# Mutating a minibinder against an Okeania oxidoreductase

The target is a Gfo/Idh/MocA family oxidoreductase from an unclassified Okeania, possibly just one domain of it.

Target sequence: MTDTLRFGIVGTGWIARVIAQGLVDAKNCALVGVASRSISRAQEFGQQFGDVKGFDSWQDLIAWSGVDAIYIATPTALKEEIAVVAAQQKKHVLVDKPFY

Starting binder: QIEDIIRGFYLIIPDENGGFIVKEVEAKLSDIAKLLDEFAEQIRENEESLSERPGRHAFDPSSPELYRLFKRILRAQ

Structure prediction before any mutation:
């Protein structure tokens, strides 16, 4: 009786690809959304991993009721803001170091 | 080539009472699926704990970067 944790990823870089593949391989997680400033990049990235919704705004991904957790794969300068906004909206966060 | 890289992560698990848990973990990138499943399990454990102990939340600052994160989150309220 285990619910699948639905992940969104912010960013489309190499670490985002590693996490996306990990989510496909995981037993209790799924990738459901990807955000990038470029909607075409978000859609292209998501299509590589299945039925994944593309967003051109990380704020819209975080606010989406279809996501439970956020992985932050942006440059370090943005990590804190995104993590704070996600936590305030009761979304779980996974983010790699360095954070600050 | 990337499979043996060990990477550090922060897990931030907010609760329904305005608190949150922050934890620090490491994993090889080749084990990332295991990390993700462990994260899902950690969330489930905390939800059960919070359900049994209403109003309780945990704070585990283990590094200077974690302290900085908590200070920024607290000020954003």
């Amino acid at each position: 009786m285990t619910d699948t944790l639905r992940f969104g990823i912010v960013g489309t870089g190499w670490i985002a690809r590693v996490i996306a593949q990990g989510l496909v391989d995981a037993k209790n997680c799924a990738l459901v959304g990807v955000a990038s400033r470029s909607i075409s990049r978000a859609q292209e990235f998501g299509q590589q991993f299945g039925d994944v919704k593309g967003f051109d705004s990380w704020q819209d991904l975080i606010a989406w009721s279809g996501v439970d957790a956020i992985y932050i794969a942006t440059p370090t300068a943005l990590k804190e803001e995104i993590a704070v906004v996600a936590a305030q909206q009761k979304k779980h966060v996974l983010v790699d170091k360095p954070f600050y | 080539q990337i499979e043996d890289i060990i990477r550090g992560f922060y897990l931030i698990i907010p609760d329904e009472n305005g608190g949150f848990i922050v934890k620090e973990v490491e994993a090889k990138l080749s084990d990332i699926a295991k990390l993700l499943d462990e994260f899902a399990e950690q969330i489930r454990e905390n939800e059960e704990s919070l359900s049994e102990r209403p109003g309780r939340h945990a704070f585990d600052p283990s590094s200077p970067e974690l302290y900085r994160l908590f200070k920024r989150i607290l000020r954003a309220q």

Every structure and outcome here comes from computed predictions of the interface, not from measurement.

1. What happens with phenylalanine in place of the binder's Ile12 and threonine in place of its Leu29? Ile12, on the first strand, pairs backbones with the target's Val93, while Leu29, in a loop, touches the target's Trp14, Ile15 and Val18. Predicted binding is weaker than for the reference, the best design so far, which for now remains the starting binder. Phe12 adds contact with Val95, but Thr29 keeps only Val18. A small polar residue probably covers that hydrophobic patch poorly, though either mutation could be responsible.

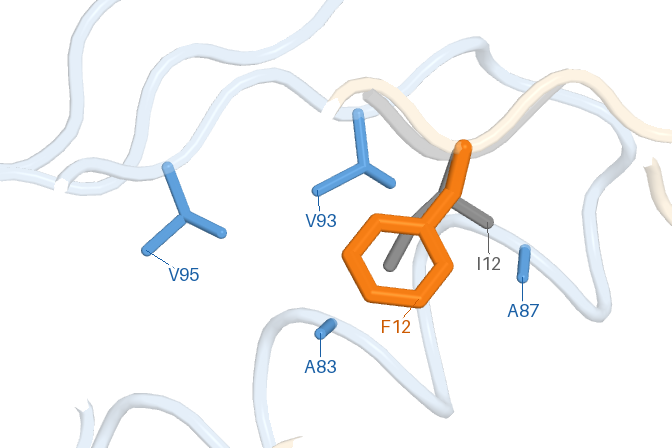
Phenylalanine in place of Ile12, near Val93 and Val95, with the old side chain gray, the new one orange and target residues blue. These views use one predicted model apiece and draw its polar contacts as dashes; only those that persist from model to model count as bonds in the text.

2. How does the binder fare with histidine in place of Ile32, isoleucine in place of Ala33, isoleucine in place of Arg68 and glutamine in place of Leu69? On the first helix, Ile32 meets the target's Ile19, and Ala33 its Gly22, Asp25 and Ala26. On the second, Arg68 and Leu69 meet its Tyr100 and Phe99. The modelled interaction gets much weaker, and the reference stands. His32 trades Ile19 for Val18, Ile33 keeps the same neighbors, and positions 68 and 69 let go. Uncovering the target's aromatic rings is a plausible cost.

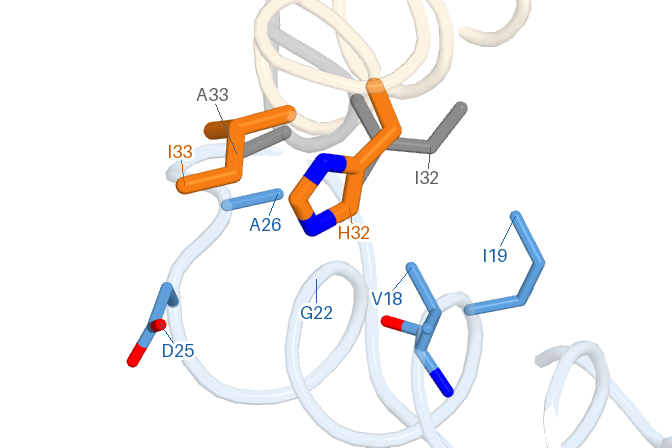
Histidine in place of Ile32 and isoleucine in place of Ala33, beside target Val18, Ile19, Gly22, Asp25 and Ala26.

3. What about valine in place of both Pro14 and Phe39? Pro14, on the first strand, lies against the target's Lys90, Lys91 and His92, and Phe39, on the first helix, against its Phe7, His92, Val93 and Leu94. Predicted binding is stronger, making this mutant the reference. Val14 reaches Ala87 and forms a backbone hydrogen bond to His92. Val39 only grazes Phe7 and Leu94, while the binder's Glu47 now hydrogen-bonds to His92. Valine has the backbone NH that proline lacks, and removing the ring at 39 may let the helix settle, but the two effects are not separated.

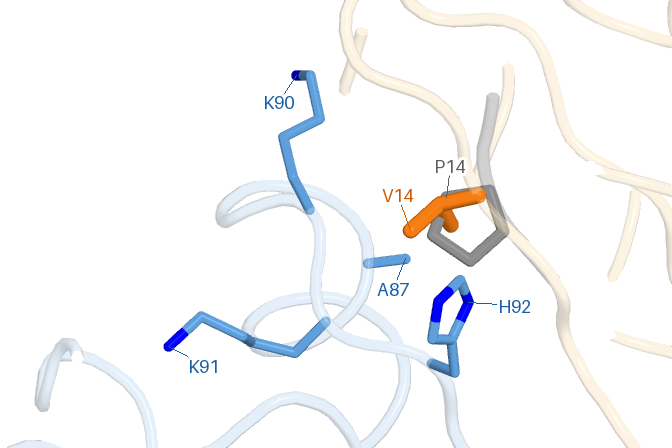
Valine in place of Pro14, with target Ala87, Lys90, Lys91 and His92.

4. Does it matter if lysine goes in place of Glu52 and glutamate in place of Asp60? Neither original residue, one on the first helix and one in a loop, has lasting contact with the target. Predicted binding is about the same, so the reference stays. The replacements also sit off the interface, which likely explains the indifference, although the binder's Arg44 loses a salt bridge to the target's Asp3.

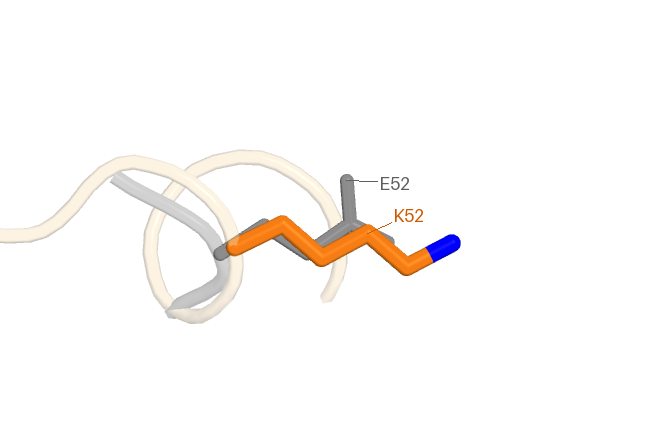
Lysine in place of Glu52, with no target residue near enough to draw.

5. What comes of isoleucine in place of Leu11, asparagine in place of Ile13, methionine in place of Arg72 and alanine in place of Gln77? Leu11 rests on the target's Leu94, Ile13 brushes His92, and Gln77 has no regular partner. Arg72, on the second helix, touches Val84 and forms a salt bridge with Glu80. The modelled interaction gets weaker, and the mutant is dropped. Ile11 and Met72 only skim the target, while positions 13 and 77 change little. Looser strand packing and the lost charge pair are both reasonable suspects.

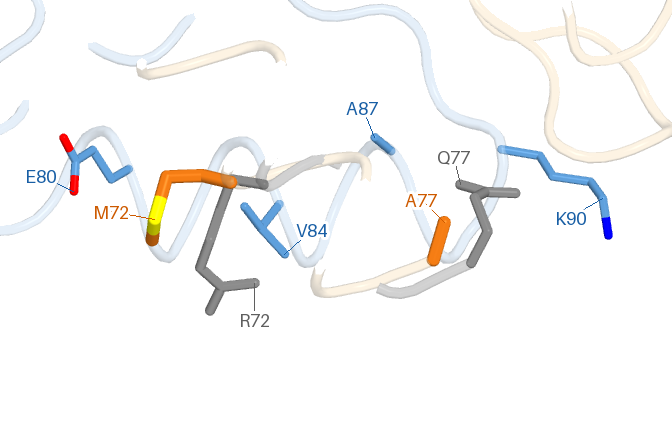
Methionine in place of Arg72 and alanine in place of Gln77, with target Glu80, Val84, Ala87 and Lys90.

6. What is the effect of glutamine in place of Glu24 and tyrosine in place of Leu36? Glu24, on the second strand, forms a salt bridge with the target's Lys97, and Leu36, on the first helix, sits against its Gly22 and Leu23. The reference holds, as predicted binding is weaker. Gln24 keeps a hydrogen bond to Lys97 without the charge pairing. Tyr36 adds Phe7, Ala26, Cys29 and a hydrogen bond to Ile19's backbone, but the binder's Ala33 loses Gly22 and Ala26. The ring may gain its contacts at its neighbor's expense.

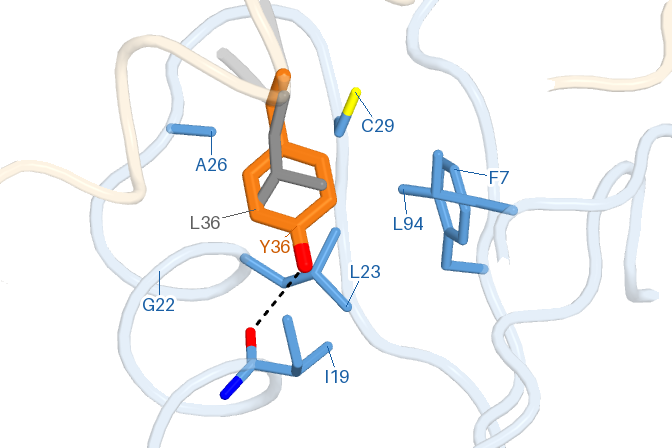
Tyrosine in place of Leu36, among target Phe7, Ile19, Gly22, Leu23, Ala26 and Cys29.

7. Where do arginine in place of Ile12, phenylalanine in place of Leu36, threonine in place of Val39 and serine in place of Arg68 lead? The originals touch, respectively, the target's Val93, Gly22 and Leu23, Phe7 and Leu94 (lightly), and Tyr100. Predicted binding is far weaker, so none is kept. Arg12 retains the backbone pairing, but its side chain leaves Val93 for Ala87. Phe36 spreads across more hydrophobic residues, Thr39 remains marginal, and Ser68 loses Tyr100. A charge beside the target's hydrophobic strand and the shortened side chain at 68 could both hurt.

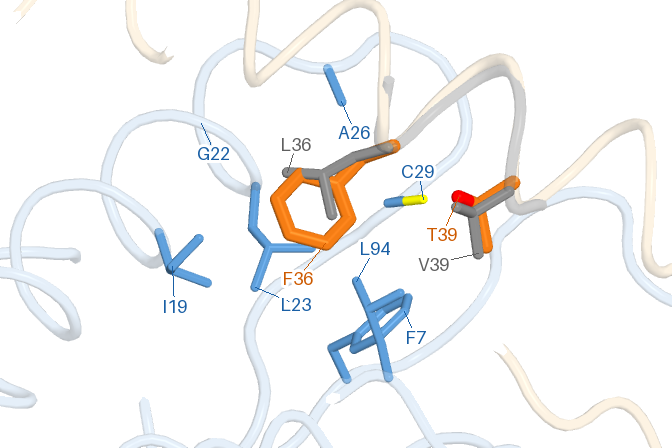
Phenylalanine in place of Leu36 and threonine in place of Val39, near target Phe7, Ile19, Leu23 and Leu94.

8. How about serine in place of Gly8, valine in place of Phe9, isoleucine in place of Val25 and lysine in place of Leu69? Gly8 pairs backbones with the target's Lys97, and Phe9 spans Tyr71, Leu94, Val95 and Asp96. Val25 brushes Leu94, and Leu69 touches Phe99. This mutant's modelled interaction is weaker, leaving the reference unchanged. Ser8 preserves the pairing, but Val9 misses Tyr71, Ile25 and Lys69 are out of contact, and the second helix loses Tyr100. Reduced packing against the target's aromatic residues seems the likely cause.

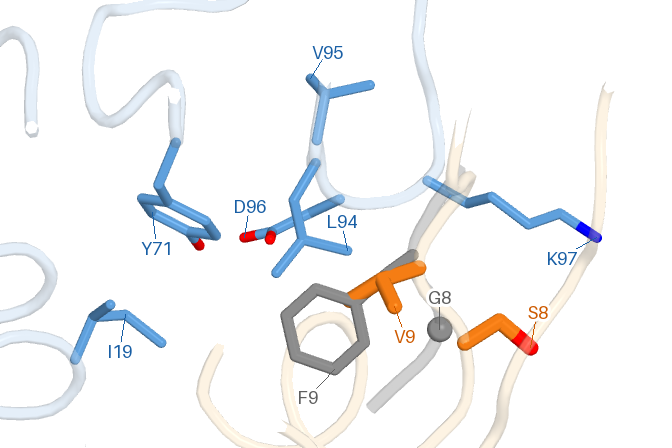
Valine in place of Phe9 and serine in place of Gly8, with target Tyr71 and Leu94 through Lys97.

9. What follows from methionine in place of Leu11, lysine in place of Leu36, alanine in place of Ile43 and serine in place of Glu65? Leu11 contacts the target's Leu94, Leu36 its Gly22 and Leu23, Ile43 its Leu5 and His92, and Glu65 its Tyr100. The modelled interaction gets much weaker, and these mutations are discarded. The binder shifts position: Met11 still finds Leu94, but Lys36 moves to Leu5 and His92, and Ala43 and Ser65 detach. A charge at 36 and a small residue at 43 probably undo the first helix's hydrophobic fit.

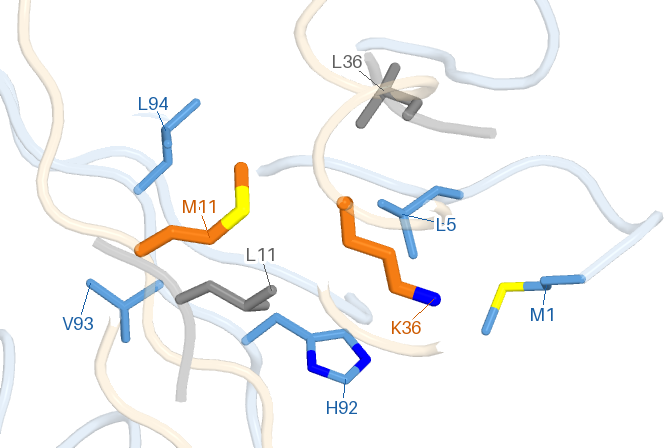
Lysine in place of Leu36 and methionine in place of Leu11, with the old binder overlaid on the new pose near target Leu5, His92 and Leu94.

10. What do leucine in place of Ile12 and phenylalanine in place of Leu36 do together? Ile12 lies along the target's Val93, and Leu36 against its Gly22 and Leu23. Predicted binding hardly changes, and the reference is retained. Leu12 reproduces isoleucine's contacts, while Phe36 gives up Gly22 and adds Phe7, Ile19, Cys29 and Leu94. The wider contact brings no net gain. It also suggests that the large drop in mutant 7 owes more to the other mutations there than to Phe36.

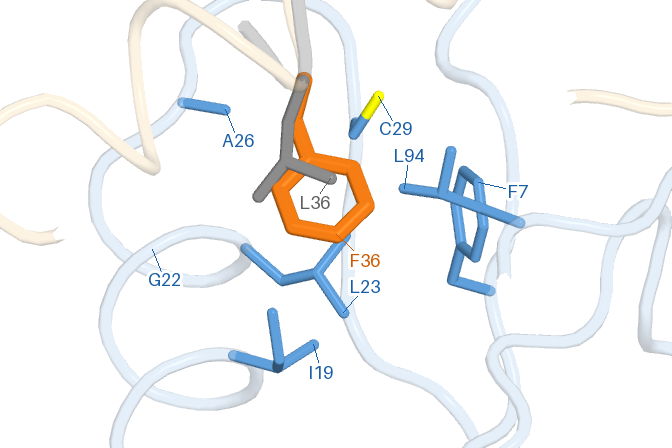
Phenylalanine in place of Leu36, surrounded by target Phe7, Ile19, Leu23, Cys29 and Leu94.

11. What if proline returns in place of Val14, with leucine in place of Ile73? Val14 touches the target's Ala87 and Lys90 through His92, with a backbone hydrogen bond to the histidine. Ile73, on the second helix, also touches Ala87. The modelled interaction stays about level, so the reference keeps both residues. Pro14 loses Ala87 and the hydrogen bond, and Leu73 moves to Val84. Val14 therefore looks dispensable and Val39 may explain more of the gain in mutant 3, unless Leu73 compensates here.

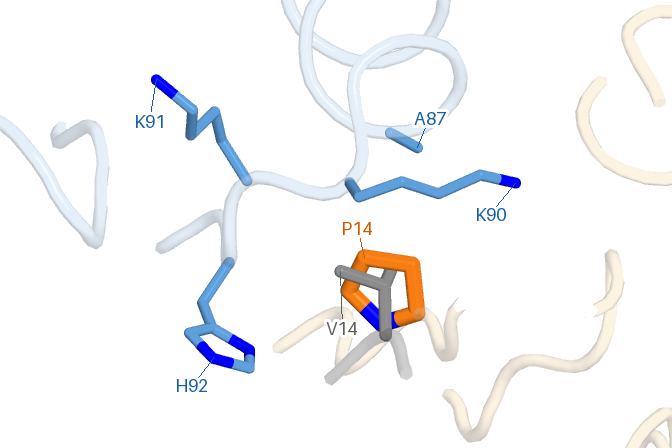
Proline in place of Val14, beside target Ala87, Lys90, Lys91 and His92.

12. How does the first strand respond to asparagine in place of Arg7 and threonine in place of Gly8? Arg7 forms a salt bridge with the target's Asp96, and Gly8 pairs backbones with Lys97. There is little change in predicted binding, and no new reference. Asn7 leaves the interface, while Thr8 keeps the pairing and adds contact with Lys97. Either the salt bridge is worth little or threonine makes up for it.

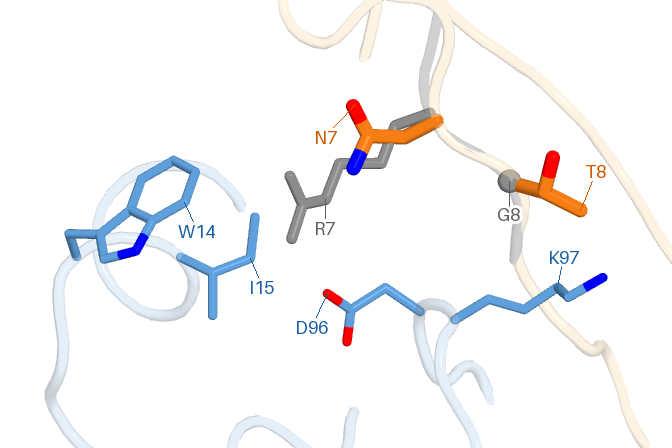
Threonine in place of Gly8 and asparagine in place of Arg7, near target Trp14, Ile15, Asp96 and Lys97.

13. What results from tryptophan in place of Phe9, arginine in place of Tyr10, and threonine in place of both Ile12 and Ile13? Phe9 touches the target's Tyr71 and Leu94 through Asp96. Tyr10 pairs with Val95 and touches Lys97 and Phe99, Ile12 follows Val93, and Ile13 grazes His92. Predicted binding is weaker, and the mutant is set aside. The backbone pairing survives and Trp9 adds a hydrogen bond to Tyr71, but Arg10 loses Lys97 and Thr12 loses its side-chain contact with Val93. The strand apparently needs side-chain packing as well as backbone bonds.

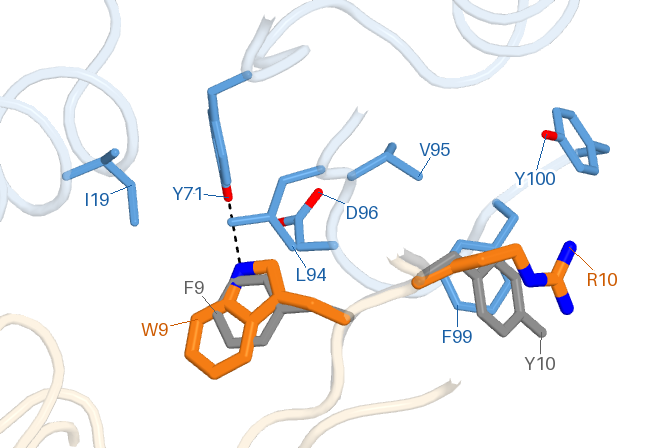
Tryptophan in place of Phe9 and arginine in place of Tyr10, with target Tyr71, Leu94, Val95, Asp96 and Phe99.

14. How does the first helix take proline in place of Ala33, phenylalanine in place of Leu35, aspartate in place of Asn46 and valine in place of Glu47? Ala33 touches the target's Gly22, Asp25 and Ala26, Glu47 hydrogen-bonds to His92, and Leu35 and Asn46 have no stable partners. The modelled interaction gets stronger, and all four mutations enter the reference. Phe35 reaches Leu94, Pro33 keeps Gly22 and Asp25, Asp46 stays clear, and Val47 merely brushes His92. The new hydrophobic contact may help, as may proline near the start of a helix, but no mutation is tested alone.

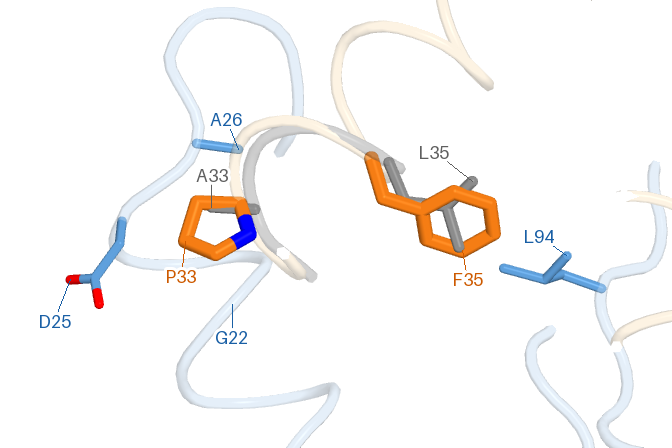
Proline in place of Ala33 and phenylalanine in place of Leu35, with target Gly22, Asp25, Ala26 and Leu94.

15. What changes with isoleucine in place of Arg7 and alanine in place of Asp15? Arg7 touches the target's Ile15 and forms its salt bridge with Asp96, while Asp15 has slight contact with Lys90. Predicted binding is essentially unchanged, as is the reference. Ile7 and Ala15 only graze those same residues. Together with mutant 12, this suggests that the Asp96 salt bridge is optional.

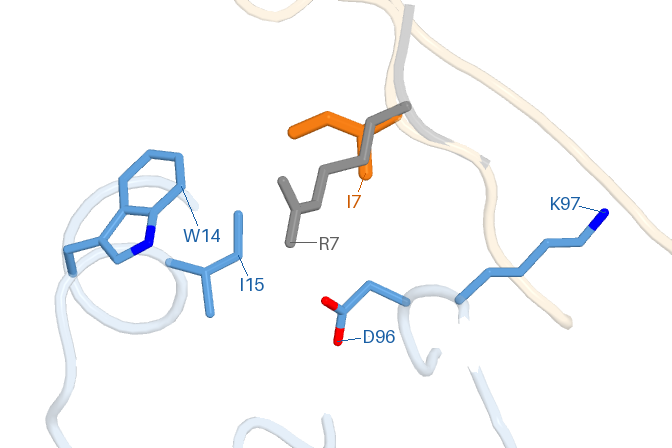
Isoleucine in place of Arg7, near target Trp14, Ile15, Asp96 and Lys97.

16. What happens with aspartate in place of Glu16, glycine in place of Val25, asparagine in place of Arg72 and valine in place of Ala76? Glu16 and Val25 lightly touch the target's Lys90 and Leu94. Arg72 holds Glu80 and Val84, and Ala76 meets Gln88, hydrogen-bonding through its own backbone. The modelled interaction gets weaker, so the reference continues. Asp16 still brushes Lys90, but the other replacements are out of contact, and the binder's Arg68 and Leu69 lose Tyr100 and Phe99. The second helix seems to loosen, and glycine may also destabilize the second strand.

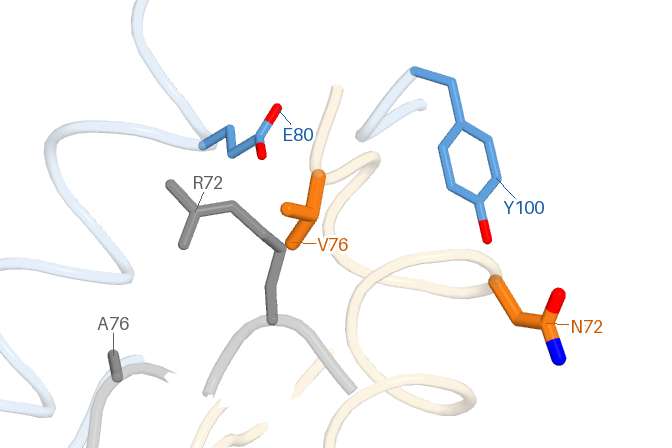
Asparagine in place of Arg72 and valine in place of Ala76, with the old binder overlaid on the new pose near target Glu80 and Tyr100.

17. What about tyrosine in place of Leu11 and leucine in place of Glu16? Leu11 rests against the target's Leu94, and Glu16, in a loop, skims Lys90. Weaker predicted binding keeps both mutations out of the reference. Tyr11 still meets Leu94, and Leu16 lies more firmly against Lys90, so the contacts do not explain the decline.

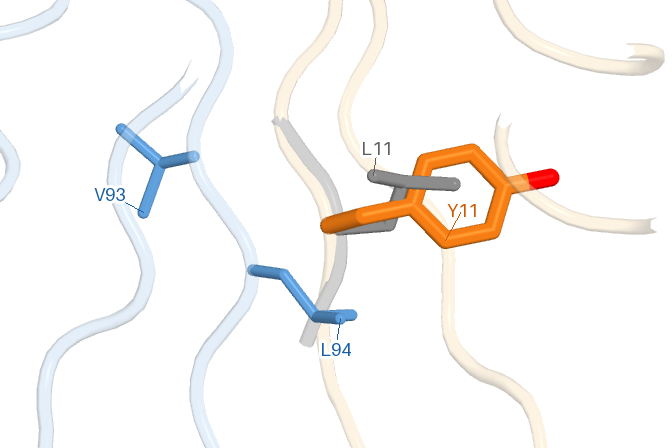
Tyrosine in place of Leu11, beside target Val93 and Leu94.

18. How do threonine in place of Pro33, methionine in place of Leu36, leucine in place of Glu65 and tryptophan in place of Arg72 perform? Pro33 touches the target's Gly22 and Asp25, Leu36 its Gly22 and Leu23, Glu65 its Tyr100, and Arg72 its Glu80 and Val84. Predicted binding is weaker, and the reference carries on. Thr33 trades Gly22 for Ala26, Met36 adds Phe7, Ile19 and Leu94, and Leu65 keeps Tyr100. Trp72 retains both partners but offers Glu80 only a neutral hydrogen bond. The missing salt bridge, shared with mutants 5 and 16, is a likely contributor.

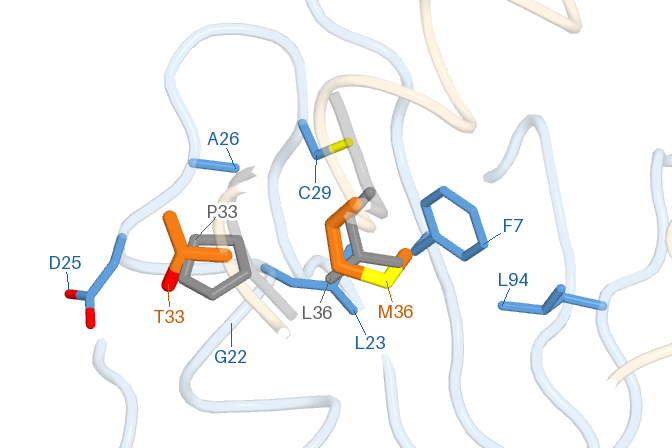
Methionine in place of Leu36 and threonine in place of Pro33, near target Phe7, Gly22, Leu23, Asp25 and Ala26.

19. What comes of leucine in place of Arg7, asparagine in place of Ile13, and tyrosine in place of both Ile12 and Ile43? Arg7 contacts the target's Ile15 and Asp96, Ile12 its Val93, and Ile43 its His92, which Ile13 also grazes. The modelled interaction gets far weaker, and the mutant is not kept. Leu7 loses the salt bridge, yet Tyr12 adds Ala83 and Ala87, Asn13 hydrogen-bonds to His92, and Tyr43 reaches Leu5 and Val93's backbone. These contacts do not account for the drop, though bulky rings might crowd the paired strands.

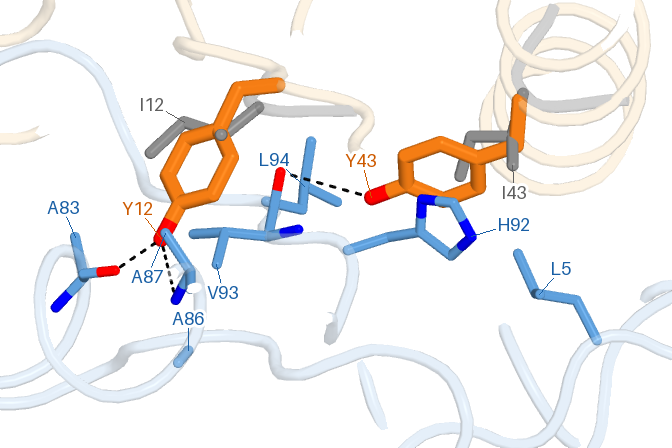
Tyrosine in place of both Ile12 and Ile43, with target Leu5, Ala83, Ala87, His92 and Val93.

The best design is mutant 14, combining Val14 and Val39 with Pro33, Phe35, Asp46 and Val47. Its predicted binding is much stronger than the starting binder's, and its interface is modelled with confidence.

Final binder: QIEDIIRGFYLIIVDENGGFIVKEVEAKLSDIPKFLDEVAEQIREDVESLSERPGRHAFDPSSPELYRLFKRILRAQ

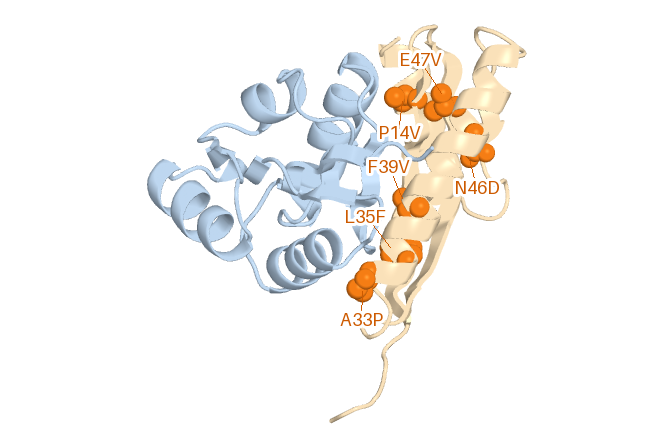
The final complex, with the target pale blue, the binder pale orange and side chains that differ from the start as orange spheres.

The predictions favor a binder strand whose positions 8, 10 and 12 pair backbones with the target's Lys97, Val95 and Val93. They favor aromatic residues at 9 and 10, leucine at 11, and isoleucine or leucine at 12, with Glu24 nearby to meet the target's Lys97. Positions 7 and 14 look more flexible.

On the first helix and the loop before it, the models prefer hydrophobic residues: Leu29 against the target's Trp14, Ile32 against Ile19, Pro33 against Gly22, Phe35 against Leu94, leucine or phenylalanine at 36 against Leu23, a compact Val39, and Ile43 against His92. The binder's Asp37 hydrogen-bonds to the target's backbone at Lys27 and Asn28 throughout the comparison of start and finish, but is never mutated. On the second helix, the models favor Arg68 against the target's Tyr100, Leu69 against Phe99, and Arg72 paired with Glu80.

The predictions argue against charges at 12, 36 or 69, polar replacements at 29 or 32, bulky rings at 11, 12 or 43, and losing either arginine at 68 or 72. Because mutations arrive in groups, each of these preferences is an inference, and extra contacts alone do not reliably mean stronger predicted binding.